Interviewer: The target is a PucR family transcriptional regulator, a purine catabolism regulatory protein from Candidatus Hakubella thermalkaliphila, possibly just one domain. The site spans helices and neighbouring loops, and the binder is a nanobody.

The target sequence: MSVTVRDVLSLEVMKPAKLLAGKDGLGRKVRWVHVSDVPEPTRWLVGEEFILTNAVCISHEEALQEKFIYELESINAAGVAISCGGPFLKHVTEGMKRIANSFSLPLIELPWELRFVDIY

The starting nanobody: QVQLVESGGGLVQAGGSLRLSCAASGRTSDIYFMGWFRQAPGKEREIVGAIKRENDRTYYADSVRGRVTISRDYAQNTVYLQMNSLKPEDTAVYYCAALTGKNALYIFDPDYYDYWGQGTQVTVSS

This is the structural model for those sequences.
């Protein structure tokens, strides 16, 4: 049975999550949930990952944030959820939303207190 | 060494539908995206949409979102552009194009597409 980004967002733990962009991609298949706090995803990824990140490596520069969205689509990510409101990124930026919408890449904002381990 | 041939253009009434086809031949294994572009008289060539060959993900310009669908036939090496609810402003020459680069930055930019068809005219009358 295939899990979609819509299914991930329907989980009880994801109730505080906000879908900010890429709604046309909610049907994307999720094969893995993967925590990535590095600037570039690796070529070892096989695609269809739902990415969780605290944005530590991209929070200081808008160009890195936008590049990250392009790279996620290039590696066939299913979607991305970013923990915001903590010490790194305060909120998902308009640039990220615009780019994610152009790809129909689901872009989700998580409150900082939501633990990634509860989503696996 | 990739050849692209569009077909299916013609005259259609506003509100009508039309399906364009693009047959690809040659060394098609290197193609990562197939794109549809259009150029109205006096306008720049613009993206209509694209399909990623690896997983059939589709990408659409905002001006056509909800009215067009891109699909492909693996056996025939053919990509389709189904256009519905056509408007006079959709009148243009429509081009099929192929992109061999994987970087998603390139999907919407005609300058990065490596191969182009000759174009097929679509005219939407009122």
């Amino acid at each position: 049975m295939s899990v979609t980004v819509r299914d991930v967002l329907s989980l009880e733990v994801m109730k505080p999550a906000k879908l900010l962009a890429g709604k046309d991609g909610l049907g994307r298949k999720v094969r893995w949930v993967h925590v990535s706090d590095v600037p570039e995803p690796t070529r070892w990824l096989v695609g269809e990952e739902f990415i969780l990140t605290n944005a530590v490596c991209i929070s200081h520069e808008e160009a890195l944030q936008e590049k990250f969205i392009y790279e996620l689509e290039s590696i066939n990510a299913a979607g991305v959820a970013i923990s915001c409101g903590g010490p790194f990124l305060k909120h998902v930026t308009e640039g990220m939303k615009r780019i994610a919408n152009s790809f129909s890449l689901p872009l989700i904002e998580l409150p900082w207190e939501l633990r990634f381990v509860d989503i696996y | 060494q990739v050849q692209l041939v569009e077909s299916g253009g013609g005259l259609v009434q506003a509100g009508g539908s039309l399906r364009l086809s693009c047959a690809a031949s040659g060394r098609t294994s290197d193609i990562y995206f197939m794109g549809w572009f259009r150029q109205a008289p006096g306008k720049e060539r613009e993206i209509v949409g694209a399909i990623k060959r690896e997983n059939d993900r589709t990408y659409y310009a905002d001006s056509v979102r909800g009215r067009v669908t891109i699909s492909r036939d693996y056996a025939q090496n053919t990509v389709y552009l189904q256009m519905n609810s056509l408007k006079p402003e959709d009148t243009a020459v429509y081009y099929c194009a192929a992109l061999t680069g994987k970087n998603a930055l390139y999907i919407f930019d005609p300058d990065y597409y490596d191969y182009w068809g000759q174009g097929t005219q679509v005219t939407v009358s009122s």

How do they meet?

Designer: The structures and the direction of every binding change come from computation, with no measurement to confirm them. Numbering runs sequentially along each chain. The nanobody's CDR2 loop makes polar contacts with target Glu73 and Asn76, while CDR3 lies against target Tyr70, Ser74 and Phe103.

Interviewer: What does Phe108Asp do in CDR3?

Designer: It is expected to enhance affinity, and this mutant becomes the current lead. The phenylalanine rests against target Ser102 and Phe103, whereas aspartate only grazes Tyr70. Binder Arg57 and Tyr59 lose contacts with target Glu73, but binder Tyr60 gains backbone hydrogen bonds to target Ser102. Removing the ring may let those backbones approach.

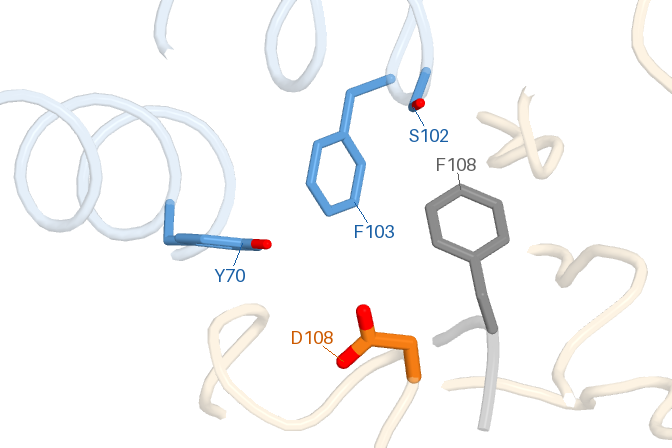
Phe108Asp, with the old side chain gray, the new one orange, and target Tyr70, Ser102 and Phe103 blue. Each close-up shows one of several predicted models, with close polar atoms joined by dashes; some don't hold up in repeat predictions, and the text doesn't count them.

Interviewer: And Lys52Arg in CDR2?

Designer: The predicted effect is negative. Arginine keeps the salt bridge to target Glu73 and reaches the Ser74 backbone, but loses lysine's hydrogen bond to Asn76. Binder Tyr60 also loses a hydrogen bond. Positive charge alone seems insufficient here.

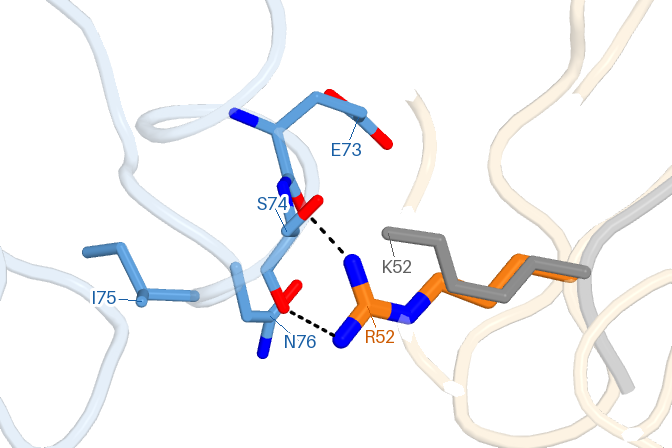
Lys52Arg with target Glu73, Ser74 and Asn76.

Interviewer: What about Ala104Arg with Leu105Val, both in CDR3?

Designer: That pair is expected to reduce affinity. Alanine nestles against target Glu73, Ser74 and Phe103, while arginine merely brushes Tyr70. Valine trades leucine's packing against that tyrosine for a backbone hydrogen bond. The binder shifts, perhaps because arginine needs more room.

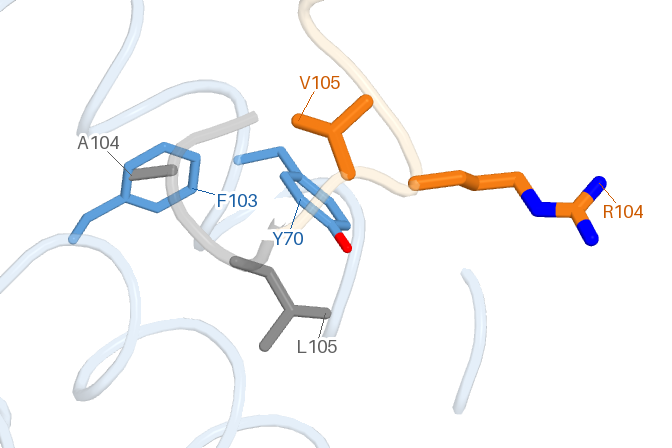
Ala104Arg and Leu105Val with target Tyr70 and Phe103, the old binder overlaid on the new pose.

Interviewer: Thr58Arg in CDR2 with Asn103Arg in CDR3?

Designer: This mutant is predicted to be damaging. Both positions stay peripheral, the former near target Ser102 and Phe103, the latter near Ser74. Binder Asp62 loses contact with target Arg98, but otherwise the contacts explain little.

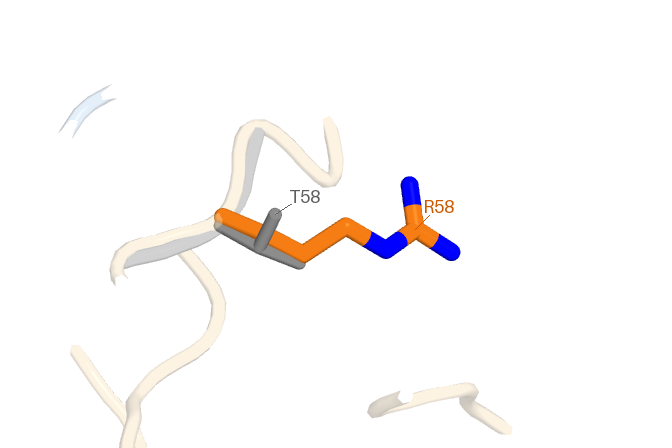
Thr58Arg, with no target residue near enough to draw.

Interviewer: How about Tyr59Arg in CDR2 with Ala104Tyr?

Designer: The predicted effect is strongly negative, and no reliable binding arrangement emerges. Arginine removes a ring lying against target Ser102 and Phe103, while tyrosine may overfill alanine's space. Either could be responsible.

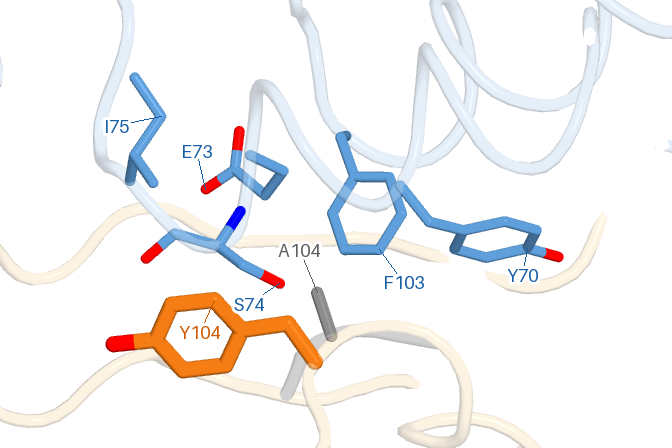
Ala104Tyr overlaid on the earlier pose, with target Glu73, Ser74 and Phe103.

Interviewer: Thr58Asp together with Asp108Tyr?

Designer: They are expected to reduce affinity sharply, leaving the binder's placement uncertain. Both original residues touch the target only lightly. Restoring a ring at 108 might undo the earlier gain, though the new charge at 58 could also matter.

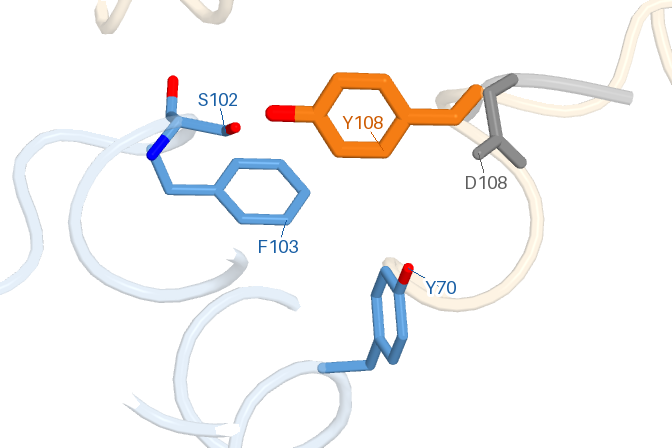
Asp108Tyr overlaid on the earlier pose, with target Tyr70, Ser102 and Phe103.

Interviewer: What of Tyr32Asn in CDR1 with Leu105Ile?

Designer: That is predicted to be severely damaging. In the current lead, the tyrosine skims target Glu73 and Ser74, and the leucine leans on Tyr70. The mutant has no dependable pose, and those contacts don't tell us which swap matters.

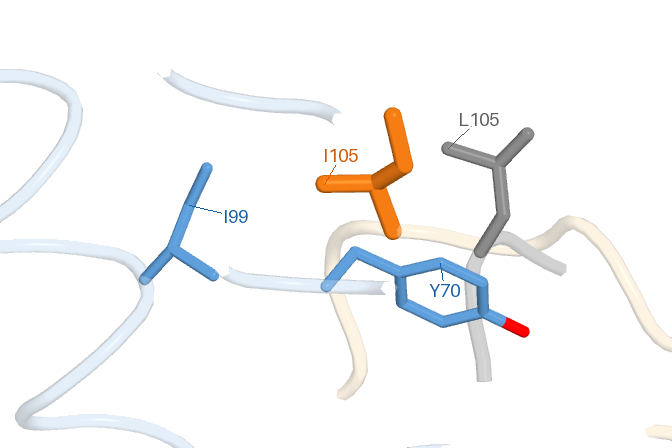
Leu105Ile with target Tyr70 and Ile99.

Interviewer: And Glu54Asp with Arg57Asp in CDR2?

Designer: A large loss of affinity is expected, with no convincing complex. Glutamate hydrogen-bonds to target Asn76, and arginine to the Asn76 and Ala77 backbones, despite the like charge of target Arg28 nearby. Aspartates may be too short to reach, and could repel target Glu73.

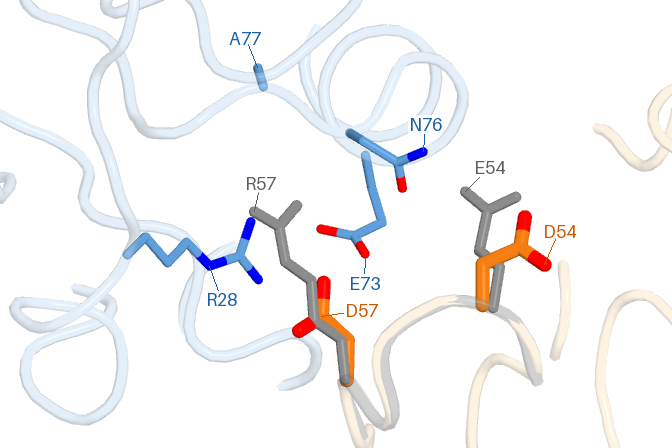
Glu54Asp and Arg57Asp overlaid on the earlier pose, with target Arg28, Glu73, Asn76 and Ala77.

Interviewer: Lys52Thr plus Leu105Lys?

Designer: The predicted effect is very negative, and the docking is unresolved. Threonine cannot form lysine's salt bridge with target Glu73, and a charged side chain replaces leucine's hydrophobic contact with target Tyr70. Both plausibly contribute.

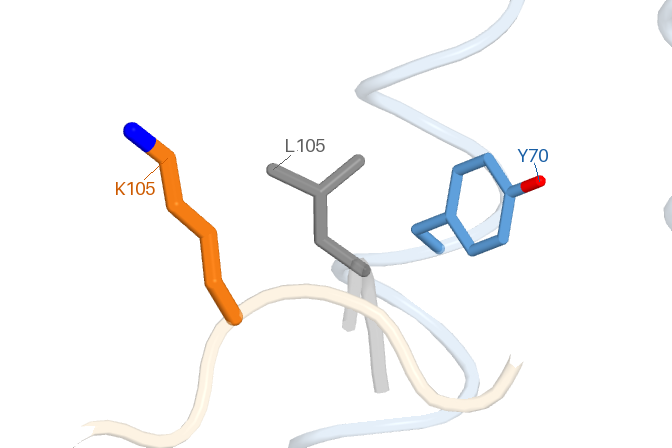
Leu105Lys overlaid on the earlier pose, with target Tyr70.

Interviewer: What about Asp30Ser in CDR1 with Ile107Pro in CDR3?

Designer: This mutant is predicted to be advantageous and becomes the current lead. Position 30 makes no lasting contact either way, and proline keeps isoleucine's contact with target Phe103. Binder Leu105 and Tyr106 gain packing against target Glu71 and Tyr70, respectively, and the salt bridge to target Glu73 passes from binder Lys52 to Arg57. Proline may steady the loop, but neither swap is isolated.

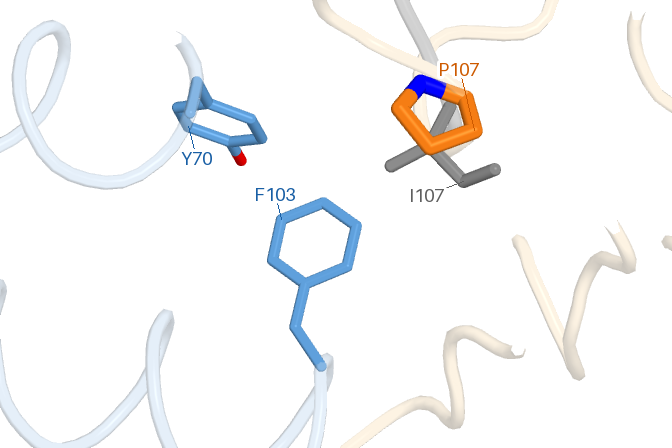
Ile107Pro with target Tyr70 and Phe103.

Interviewer: Leu105Pro with Asp108Phe?

Designer: They are expected to reduce affinity greatly, and no trustworthy pose remains. In the current lead, leucine lies against target Lys67, Tyr70 and Glu71, and aspartate hydrogen-bonds to Tyr70. Phenylalanine's side chain cannot make that bond, and proline may distort the loop.

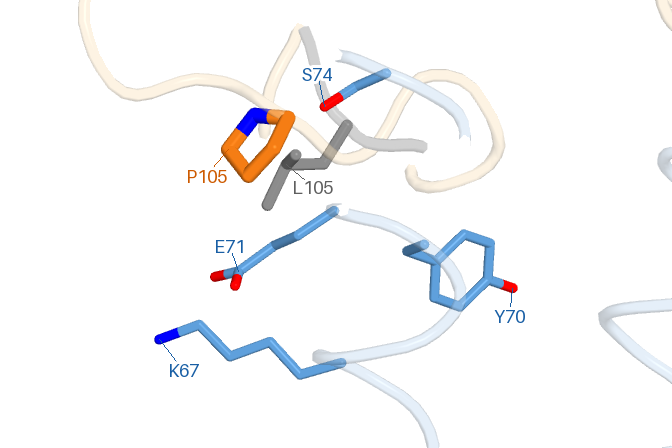
Leu105Pro with target Lys67, Tyr70, Glu71 and Ser74.

Interviewer: And Asp108Pro alone?

Designer: It is predicted to be highly damaging, with no clear docking. Losing the hydrogen bond to target Tyr70 could explain that, as could proline's constraint on the backbone.

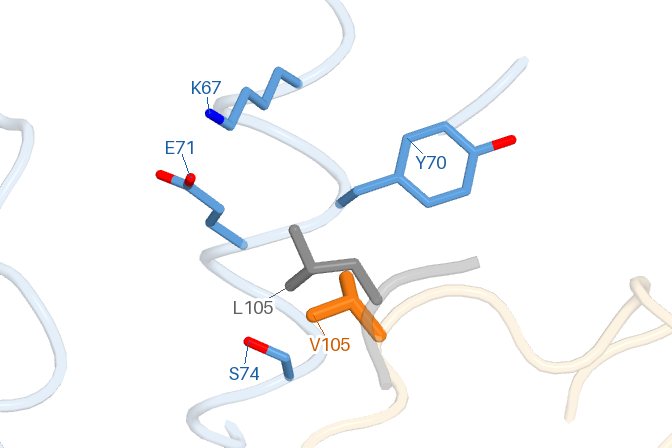
Leu105Val with target Lys67, Tyr70, Glu71 and Ser74.

Interviewer: What about Asn55Tyr in CDR2 with Leu105Val, which precedes Asp108Pro in the series?

Designer: The predicted effect is strongly negative, and the binder finds no settled position. Tyrosine may not reproduce asparagine's hydrogen bond to target Asn76, while valine has less reach toward the helix carrying target Tyr70. Neither this mutant nor Asp108Pro is carried forward.

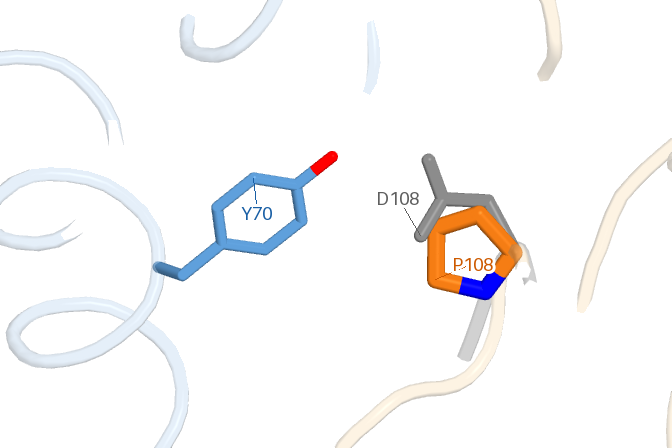
Asp108Pro overlaid on the earlier pose, with target Tyr70.

Interviewer: Asn55Asp with Leu105His?

Designer: Affinity is expected to fall steeply, with no reliable complex. Aspartate lacks the amide that can donate a hydrogen bond to target Asn76, and the more polar histidine may fit leucine's place poorly.

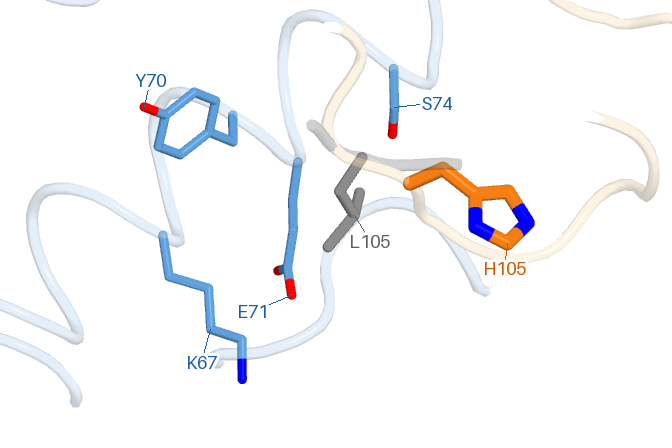
Leu105His with target Lys67, Tyr70, Glu71 and Ser74.

Interviewer: How does Arg57Met with Tyr59Arg fare?

Designer: It is predicted to be very damaging, and its placement is uncertain. Methionine gives up arginine's salt bridge to target Glu73 and its side-chain hydrogen bonds, while position 59 loses its ring against target Phe103. Moving the positive charge apparently does not compensate.

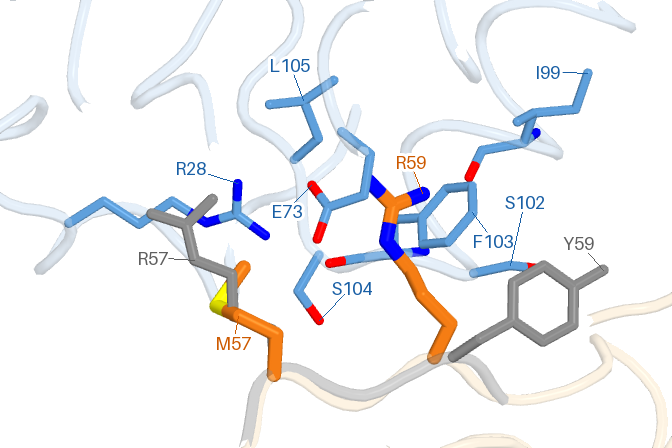
Arg57Met and Tyr59Arg overlaid on the earlier pose, with target Arg28, Glu73, Ser102 and Phe103.

Interviewer: Phe33Tyr in CDR1 with Leu105Ile?

Designer: The predicted effect is positive, making this the current lead. Tyrosine lightly meets target Glu73 and Phe103, where phenylalanine has no stable contact. Isoleucine keeps target Tyr70 and Glu71 and exchanges Lys67 for Ser74. Binder Lys52 regains its salt bridge, and Pro107 reaches target Tyr70. Leu105Ile also appears in the damaging pair with Tyr32Asn, so the accompanying swaps probably matter.

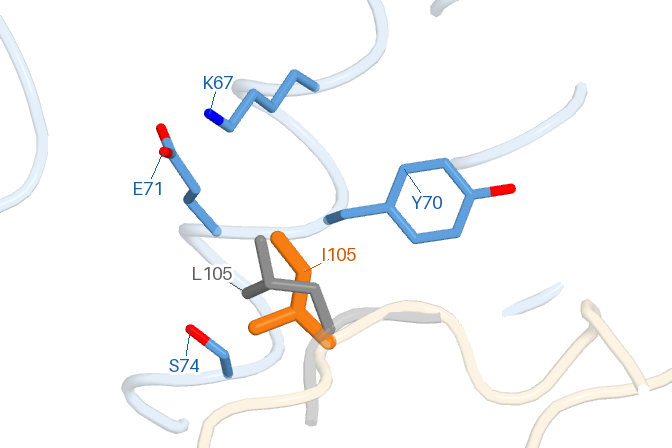
Leu105Ile with target Lys67, Tyr70, Glu71 and Ser74.

Interviewer: And Glu54Ser with Lys102Pro in CDR3?

Designer: That mutant is expected to reduce affinity. Serine loses glutamate's hydrogen bond to target Asn76, a plausible cause. Binder position 102 has no persistent contact either way, though proline could alter the loop.

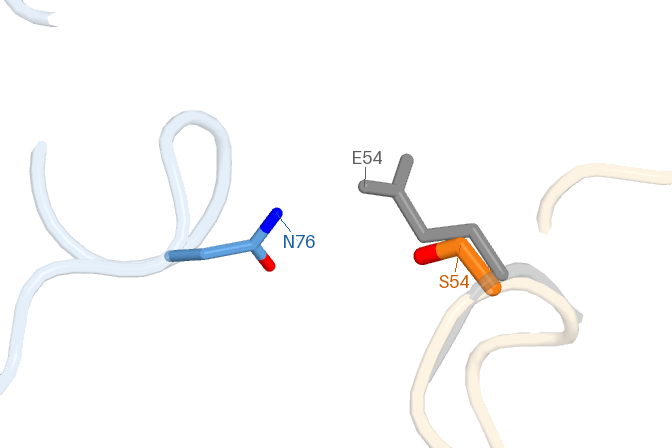
Glu54Ser with target Asn76.

Interviewer: Which design is best overall?

Designer: The one carrying Asp30Ser, Phe33Tyr, Leu105Ile, Ile107Pro and Phe108Asp. It is predicted to bind far better than the start, through a confidently modelled interface.

Its sequence: QVQLVESGGGLVQAGGSLRLSCAASGRTSSIYYMGWFRQAPGKEREIVGAIKRENDRTYYADSVRGRVTISRDYAQNTVYLQMNSLKPEDTAVYYCAALTGKNAIYPDDPDYYDYWGQGTQVTVSS

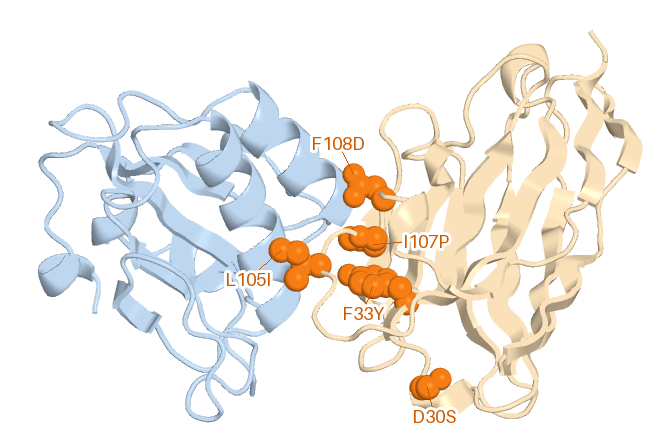
The final complex, with the target pale blue, the binder pale orange, and side chains that differ from the start as orange spheres.

Interviewer: So what does this target want from a binder?

Designer: The predictions favor precise polar contacts from CDR2: Lys52 and Arg57 pairing with target Glu73, and Glu54 and Asn55 hydrogen-bonding to target Asn76. Binder Tyr59 supplies a ring against target Ser102 and Phe103. From the framework, the Tyr60 backbone bonds to target Ser102, and Arg65 pairs with target Asp24.

In CDR3, they favor a small residue at 104 and a cluster around target Tyr70: aliphatic Ile105, aromatic Tyr106, Pro107 and the short, hydrogen-bonding Asp108.

They disfavor arginine at 52 and proline or aromatic side chains at 108. Bulk at 104, polar residues at 105 and shortened CDR2 side chains also look unfavorable, although that evidence comes only from paired swaps.